Minibinder mutations against a bacterial phospholipase D

The starting design was an 85-residue helical minibinder, modelled with its second and third helices and the loops after them lying against a bacterial phospholipase D. All structures and binding effects described here were computed, and none was measured.

Target sequence: MTDEVLISPRATARLVVTMPPAPSRLADALAADIASDYVTLTPTTDAFRHLALLARQRFTVMIPYMDRIGADWATELFETTQAIERILVIRDASQISGCGEAGRRLERATTRIIDYGGAGLTQEAFHAKIVLADGVAAYVGSANLLRRSKLANLECGILVEGPAVHAVKILIDAVVNMAAGARAVPDI

Starting design: MAKWYKQFKKIVKKMSKAKSADDYVDGQEQLYDVFYFNRGNKKAKKLQKAVYKVINDLAEDASLKEMLKAVKKMKKAGEEIYENS

Predicted starting complex, target first:
């Protein structure tokens, strides 16, 4: 019930963290501080699931790196959301085809996959990691769709609601509009 | 030797000396970058496919030892695809 920690719809910013698994000196140190300071840390998986559940029209995941565990994780999010549009923006769609069956499941769970580096879109690259629910809430942080970002690396991000989300939406809309007419899914 | 393959070898050499899972993941991200910026090269695409299979075959709970074993497979793939072909 991690969604309950996001009780203010106006303007909120919450730290989102993937913690290294036990044993972890950092986790132990933070547990002591959390207990004394009454600070709540939102796990990355909870933040992403919260956004998936919140979205009603468009759920967008824009993340440059993916492995098989990340593909399964993204599939779970896209299968969870009720959003009409379910958009994945990946830097290189070869990462999806490289995941075999997990990549095929991900393709079936999305309505659109944008291959940022493909189809003459741009010579540029992106390193942003953004998850956007409509225009109402977003994650911006360090987490990728990788096994380590889900489970093991220290990852940090901000789960934001309120006016700042508009700027995130403008960025995401620009990426999606640039890809209009581009090939959405590479041959697998 | 092409610049992208020199970069690949350098990254794989650093990954072979990884002392933590974080060191391995840093190298993995750098490999994604090398393959992305060289996606027009046929040998790079072939090596990318082989390397991604090695990465994606790692178990969710893979140990550092298993990661280092995967790095050896990446090095061997580079030798087979670039150096021996």
């Amino acid at each position: 019930m991690t969604d309950e920690v996001l009780i203010s719809p106006r303007a909120t910013a919450r730290l989102v963290v993937t913690m290294p698994p036990a044993p972890s000196r950092l986790a132990d140190a933070l547990a002591a501080d959390i207990a004394s300071d009454y600070v709540t840390l939102t796990p990355t998986t909870d933040a992403f699931r919260h956004l998936a559940l919140l979205a009603r029209q468009r759920f967008t995941v824009m993340i440059p790196y993916m492995d098989r565990i990340g593909a399964d994780w993204a599939t779970e999010l896209f299968e969870t959301t009720q959003a009409i549009e379910r958009i994945l923006v990946i830097r290189d769609a070869s990462q999806i085809s490289g995941c075999g069956e997990a990549g095929r499941r991900l393709e079936r769970a999305t309505t659109r996959i944008i291959d940022y580096g493909g189809a003459g879109l741009t010579q540029e690259a992106f390193h942003a990691k953004i998850v956007l629910a409509d225009g109402v809430a977003a994650y911006v942080g360090s987490a990728n769709l990788l096994r380590r970002s889900k489970l093991a690396n220290l990852e940090c991000g901000i789960l934001v609601e309120g006016p700042a989300v508009h700027a995130v939406k403008i960025l995401i809309d620009a990426v999606v509009n640039m890809a209009a007419g581009a090939r959405a899914v590479p041959d697998i | 030797m092409a610049k992208w393959y020199k970069q690949f070898k350098k990254i794989v050499k650093k990954m072979s000396k990884a002392k933590s899972a974080d060191d391995y993941v840093d190298g993995q991200e750098q490999l994604y970058d090398v393959f992305y910026f060289n996606r027009g090269n046929k040998k790079a695409k072939k090596l990318q496919k082989a390397v991604y299979k090695v990465i994606n075959d790692l178990a969710e709970d893979a140990s550092l030892k298993e990661m280092l074993k995967a790095v050896k497979k990446m090095k061997k793939a580079g030798e087979e695809i670039y150096e021996n072909s």

On binder helix 2, E29, Y32 and D33 gathered around target Y65, and D33 also formed a salt bridge with target R91. Further along, binder Y36, F37 and R39 met the target loops carrying G117, E124 and A125. Helix 3 ran past target D92, S94, Q95 and G98, and binder N56, L58 and E60 made backbone hydrogen bonds to target R68 or R147. A script chose the mutations, all in the binder. Each mutant was built on, and compared with, the best design up to that point, called the current lead.

1. E29→M + Y36→F ranked about level with the starting design, which remained the current lead. M29 kept the glutamate's contact with target Y65 and also reached target L146. F36 still lay against target R91, D92, G117 and A125, but without a hydroxyl it lost the hydrogen bond to the backbone of target E124. Binder Y32 picked up a contact with target Q95. Either both mutations mattered little or their effects cancelled.

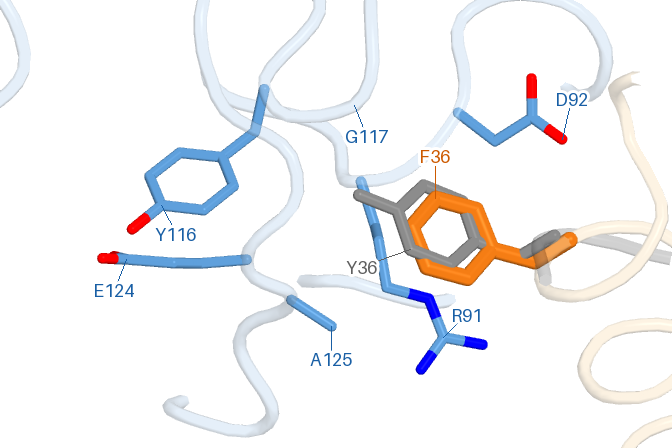
Y36→F near target R91, D92, G117, E124 and A125, with the old side chain in gray, the new one in orange and target residues in blue. Here and below, any dashes link polar atoms that lie close in one sampled model; a bond that most other predictions lack is treated as absent in the text.

2. Y32→M + Y36→T gave a large predicted loss, and the mutant could not be placed reliably on the target. Y32 had rested against target Y65 and L146 while hydrogen bonding to the backbone of target M66, and Y36 had covered the patch between target R91 and A125. Neither flexible methionine nor short threonine offers a flat ring with a hydroxyl at its tip. Losing that shape was a likely cause, although the pair did not show how much each position contributed.

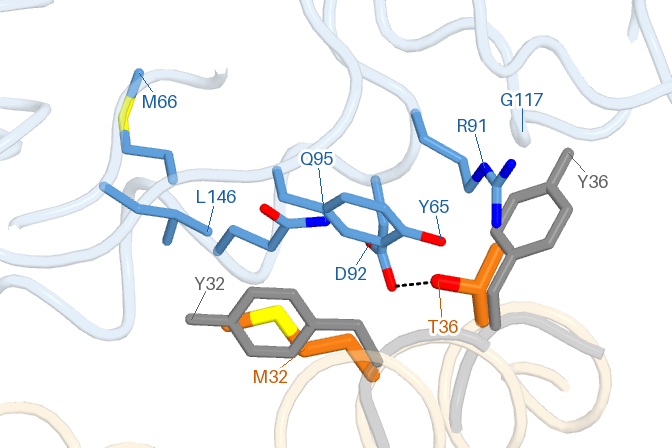
Y32→M + Y36→T with target Y65, M66, R91, D92, G117 and L146.

3. A62→I left predicted binding essentially unchanged and was not kept. In the loop after helix 3, alanine only grazed target R147, and isoleucine did the same. The extra hydrophobic bulk apparently found nothing to bury itself against.

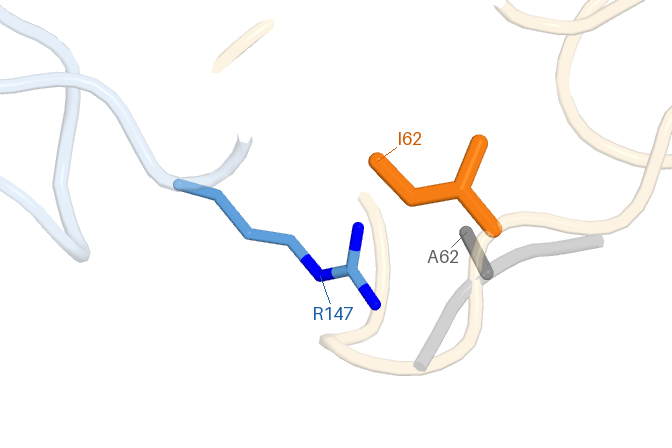
A62→I beside target R147.

4. E29→D + E60→D ranked far worse, with no dependable binding mode. E29 had leaned on target Y65, while E60 had touched target I69 and L151 and made a backbone hydrogen bond to target R147. Both mutations preserved the negative charge and shortened the side chain by one methylene. This suggested that reach mattered at one or both positions.

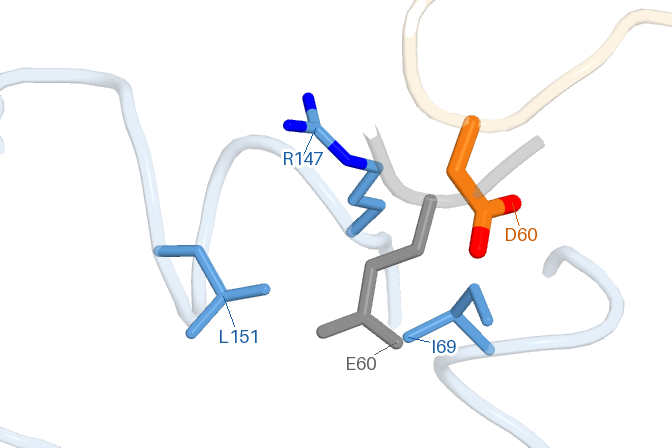
E60→D near target I69, R147 and L151.

5. I55→R was predicted to diminish binding sharply. I55, on helix 3, had only brushed target D67. An arginine might seem a natural partner for that aspartate, but the model no longer settled on a bound arrangement. So light an original contact did not explain the result; a long, charged side chain may have fitted poorly there or disturbed the binder's own packing.

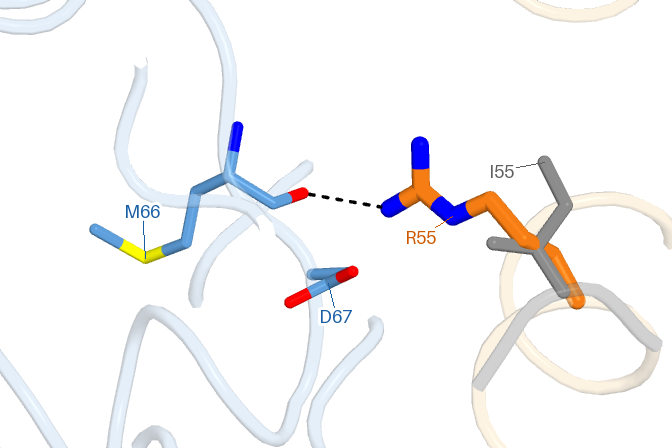
I55→R beside target M66 and D67.

6. A59→S made no appreciable difference to the ranking and was set aside. The loop alanine had no consistent contact with the target, and serine came only marginally into touch with target R68 and R147. Its hydroxyl gained no hydrogen bond to either.

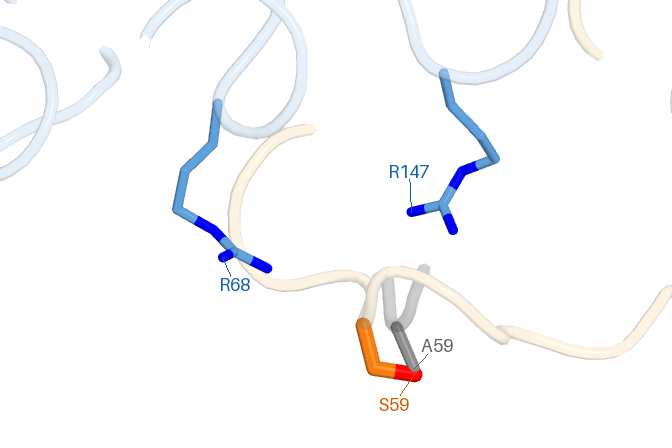
A59→S with target R68 and R147.

7. Y36→M was expected to be a much weaker binder, and its position on the target became uncertain. The tyrosine had spanned target R91, D92, G117 and A125 and hydrogen bonded to the backbone of target E124. Phenylalanine, which also lacks the hydroxyl, had been tolerated alongside M29 in mutant 1. The ring therefore seemed the more important feature, probably because it gives these loops a broad, rigid face. This loss alone could also have accounted for mutant 2.

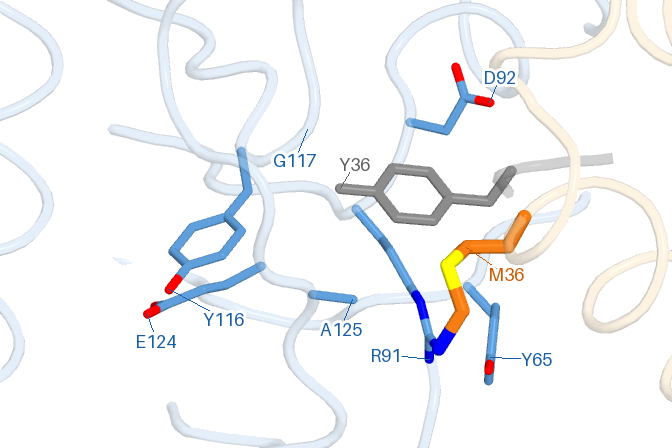
Y36→M among target R91, D92, G117, E124 and A125.

8. With D22→N the ranking stayed about the same, so the starting design was retained. D22, early in helix 2, made only glancing contact with target N153, and asparagine was similarly distant from target R148 and N153. Removing the charge while keeping the shape brought no evident benefit.

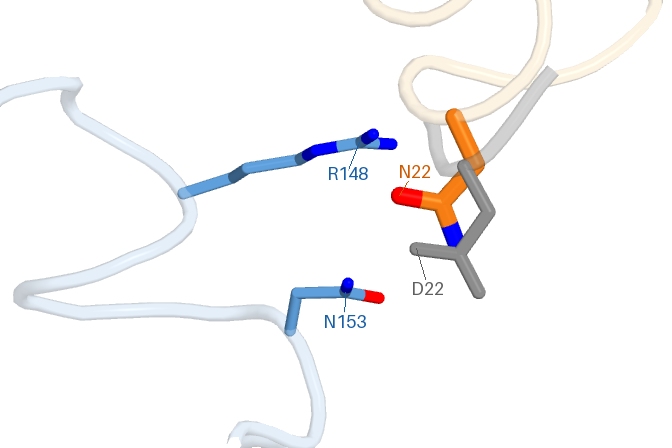
D22→N near target R148 and N153.

9. Q48→R + I55→F produced a predicted loss, and the modelled placement was unreliable. Q48 had hydrogen bonded to target D92, and I55 had sat just within reach of target D67. Arginine can pair with aspartate, but its extra length may have suited this spacing poorly. Alternatively, the phenyl ring may have been too bulky at position 55, where the long arginine had already fared badly. The two effects could not be separated.

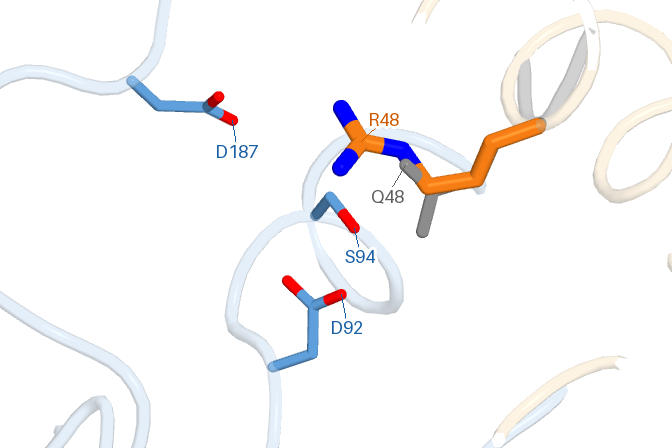
Q48→R near target D92 and S94.

10. E29→D on its own ranked far worse and left no trustworthy model of the complex. Glutamate could lay its methylenes against target Y65, as methionine had laid its side chain in mutant 1. Aspartate probably fell short and held its charge too close to that contact, and it is also a poorer helix former. This mutation was enough to account for mutant 4, leaving the effect of E60→D unknown.

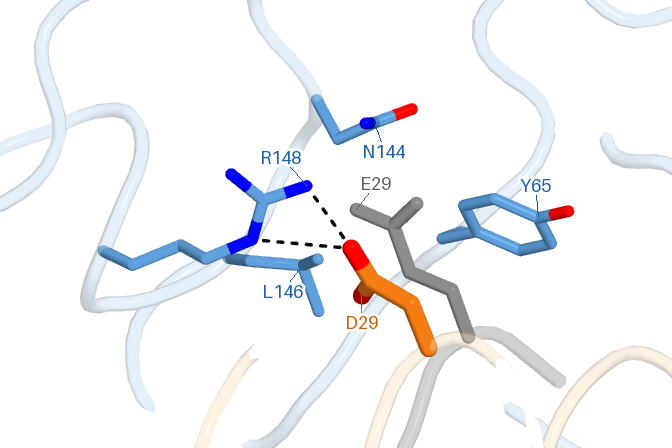
E29→D with target Y65, N144, L146 and R148.

11. D22→S gave a predicted gain and became the current lead. Serine formed a hydrogen bond to target N153, which aspartate and asparagine had merely approached. Since asparagine had made no difference, the benefit probably came from a small, well-placed hydroxyl more than from the loss of charge. Elsewhere, binder Q28 gained a hydrogen bond to target D67, D33 settled against target Y65, and Q48 replaced K45 as the hydrogen-bond partner of target S94.

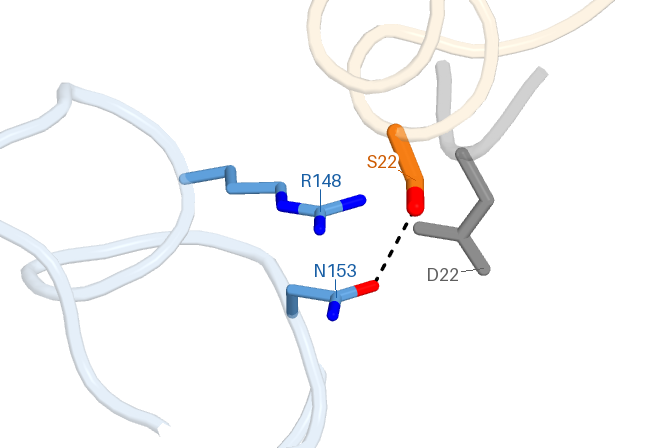
D22→S near target R148 and N153.

12. For I55→V + N56→G the predicted loss was large, and no convincing bound structure emerged. N56 had touched target R68 and C99 and hydrogen bonded to the backbones of target R68 and G98, besides bonding to R68 through its own backbone. Glycine removes the side chain and tends to loosen a helix, which made it the likelier cause. However, valine in place of I55, next to target D67, was never tried alone.

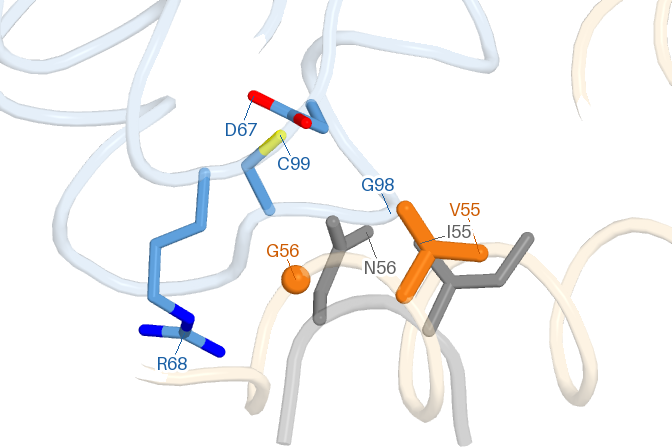
I55→V + N56→G with target D67, R68, G98 and C99.

13. K49→L + Y52→L was predicted to boost binding, and both mutations joined S22 in the current lead. Position 49 had no lasting target contact as either lysine or leucine. Y52 had lain against target S94 and Q95, whereas L52 sat against S94 and G98. Glycine leaves a helix surface exposed, and a compact hydrophobic side chain may have fitted it more closely. Binder K45 gained a salt bridge with target D92 and took back the bond to target S94 from Q48, while the L58 backbone bonded to target R147. Neither leucine could be credited separately.

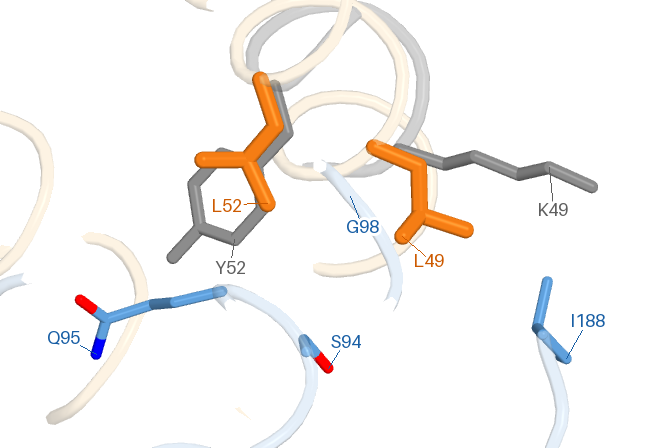
K49→L + Y52→L near target S94, Q95 and G98.

14. E29→M + F37→W ranked better, and the pair was carried forward in the current lead. By this stage E29 touched both target Y65 and L146, and methionine kept those contacts with an uncharged side chain suited to hydrophobic neighbors. F37 had touched target A125, and the larger tryptophan ring extended to target E124 as well. Either mutation might have supplied the gain, since M29 had previously appeared only with F36, on a different background.

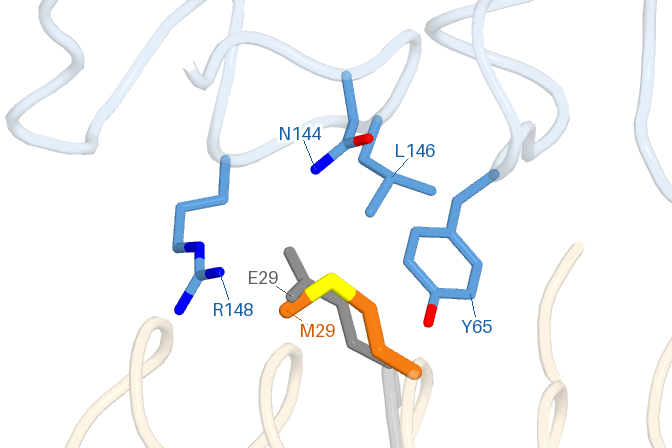
E29→M with target Y65, N144, L146 and R148.

15. M29→F + E60→A was expected to bind far more weakly than the current lead. F29 still met target Y65 and L146, and A60 kept the backbone bond to target R147 but no longer reached target I69. Binder S22 lost its bond to target N153, V25 came away from target R147, and Y32 from target M66. These losses along helix 2 suggested that the rigid ring had nudged it out of position, though shortening residue 60 may also have contributed.

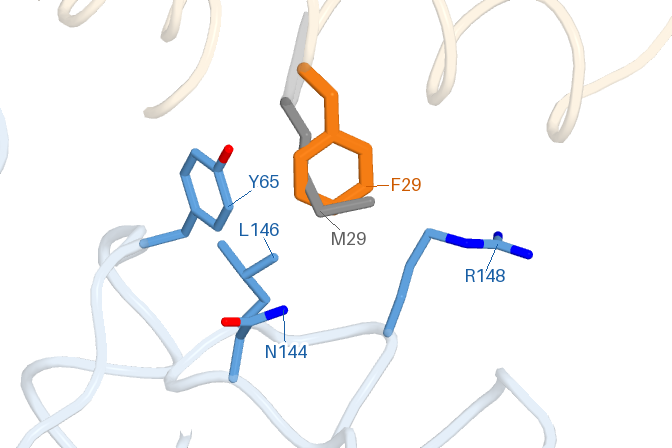
M29→F with target Y65, N144, L146 and R148.

16. V25→Q + N56→F also ranked far worse. V25 had rested on target R147, and glutamine lay against target R148 instead. F56 touched target D67, R68, G98 and C99 and kept its own backbone bond to R68, but it could not make the amide's hydrogen bonds to the backbones of R68 and G98. Binder Y36 gained contact with target D92, while S22 lost its bond to target N153 and Y32 parted from target M66 and Q95. Wider nonpolar contact may have been a poor trade for those bonds, although Q25 could have shared responsibility.

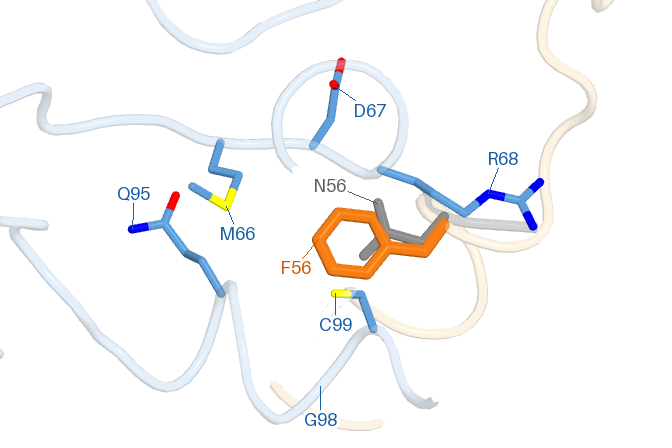
N56→F among target D67, R68, G98 and C99.

17. S22→R + L52→N was predicted to diminish binding greatly, and the current lead stood. R22 lay against target N153 without serine's hydrogen bond. N52 only skimmed target S94, Q95 and G98, where leucine had fitted snugly against S94 and G98. Binder Y32 lost contact with target M66. A new bond from R39 to the backbone of target T122 and a contact between L58 and target R147 evidently did not compensate. Each mutation gave up an interaction, so either could have driven the loss.

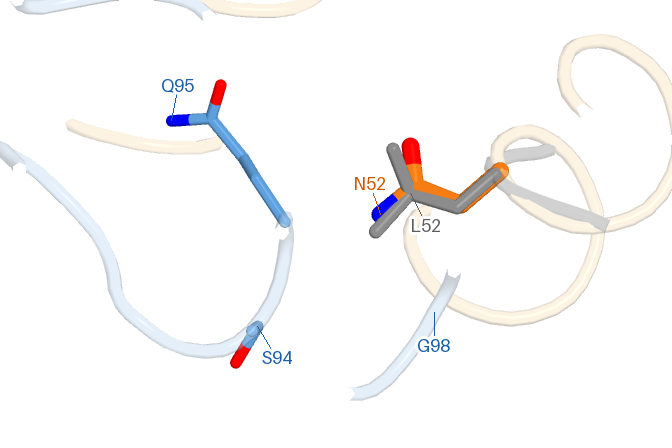
L52→N near target S94, Q95 and G98.

The best design overall was mutant 14, carrying D22→S + E29→M + F37→W + K49→L + Y52→L. It ranked far better than the starting design, and its interface was predicted with confidence.

Final design: MAKWYKQFKKIVKKMSKAKSASDYVDGQMQLYDVFYWNRGNKKAKKLQLAVLKVINDLAEDASLKEMLKAVKKMKKAGEEIYENS

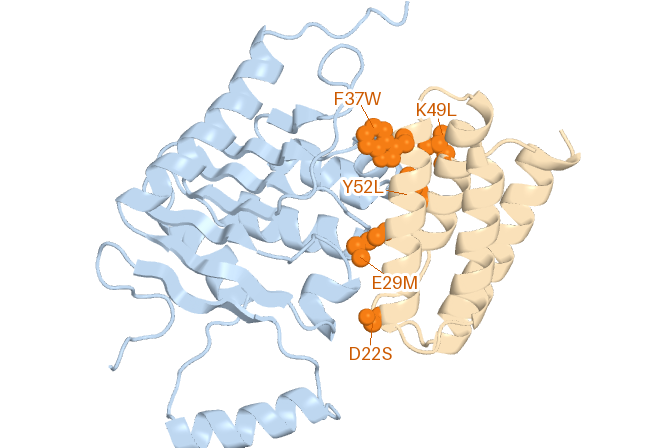
The whole final complex, with the target in pale blue, the binder in pale orange and side chains that differ from the start as orange spheres.

Against this target, the predictions favored an interface centered on binder helix 2. They called for an aromatic ring at position 36, by target R91, G117 and A125, and a long, flexible side chain such as methionine at 29, by target Y65 and L146. A small hydroxyl at 22 suited target N153. The best model also kept Y32 and D33 around target Y65 and placed tryptophan at 37 over target E124 and A125, though none of these was tested alone.

On helix 3, the favored arrangement had K45 and Q48 as polar partners for target D92, leucine at 52 against target S94 and G98, and asparagine at 56 bonding to the target backbone. The following loop held target R68 and R147 mainly through its own backbone, and the side-chain swaps at 59 and 62 mattered little.

The predictions argued most clearly against aspartate at 29, methionine at 36 and arginine at 55. With less certainty, because the mutations came in pairs, they also disfavored a ring at 29, a short polar residue at 52, arginine at 22 and replacing the amide at 56.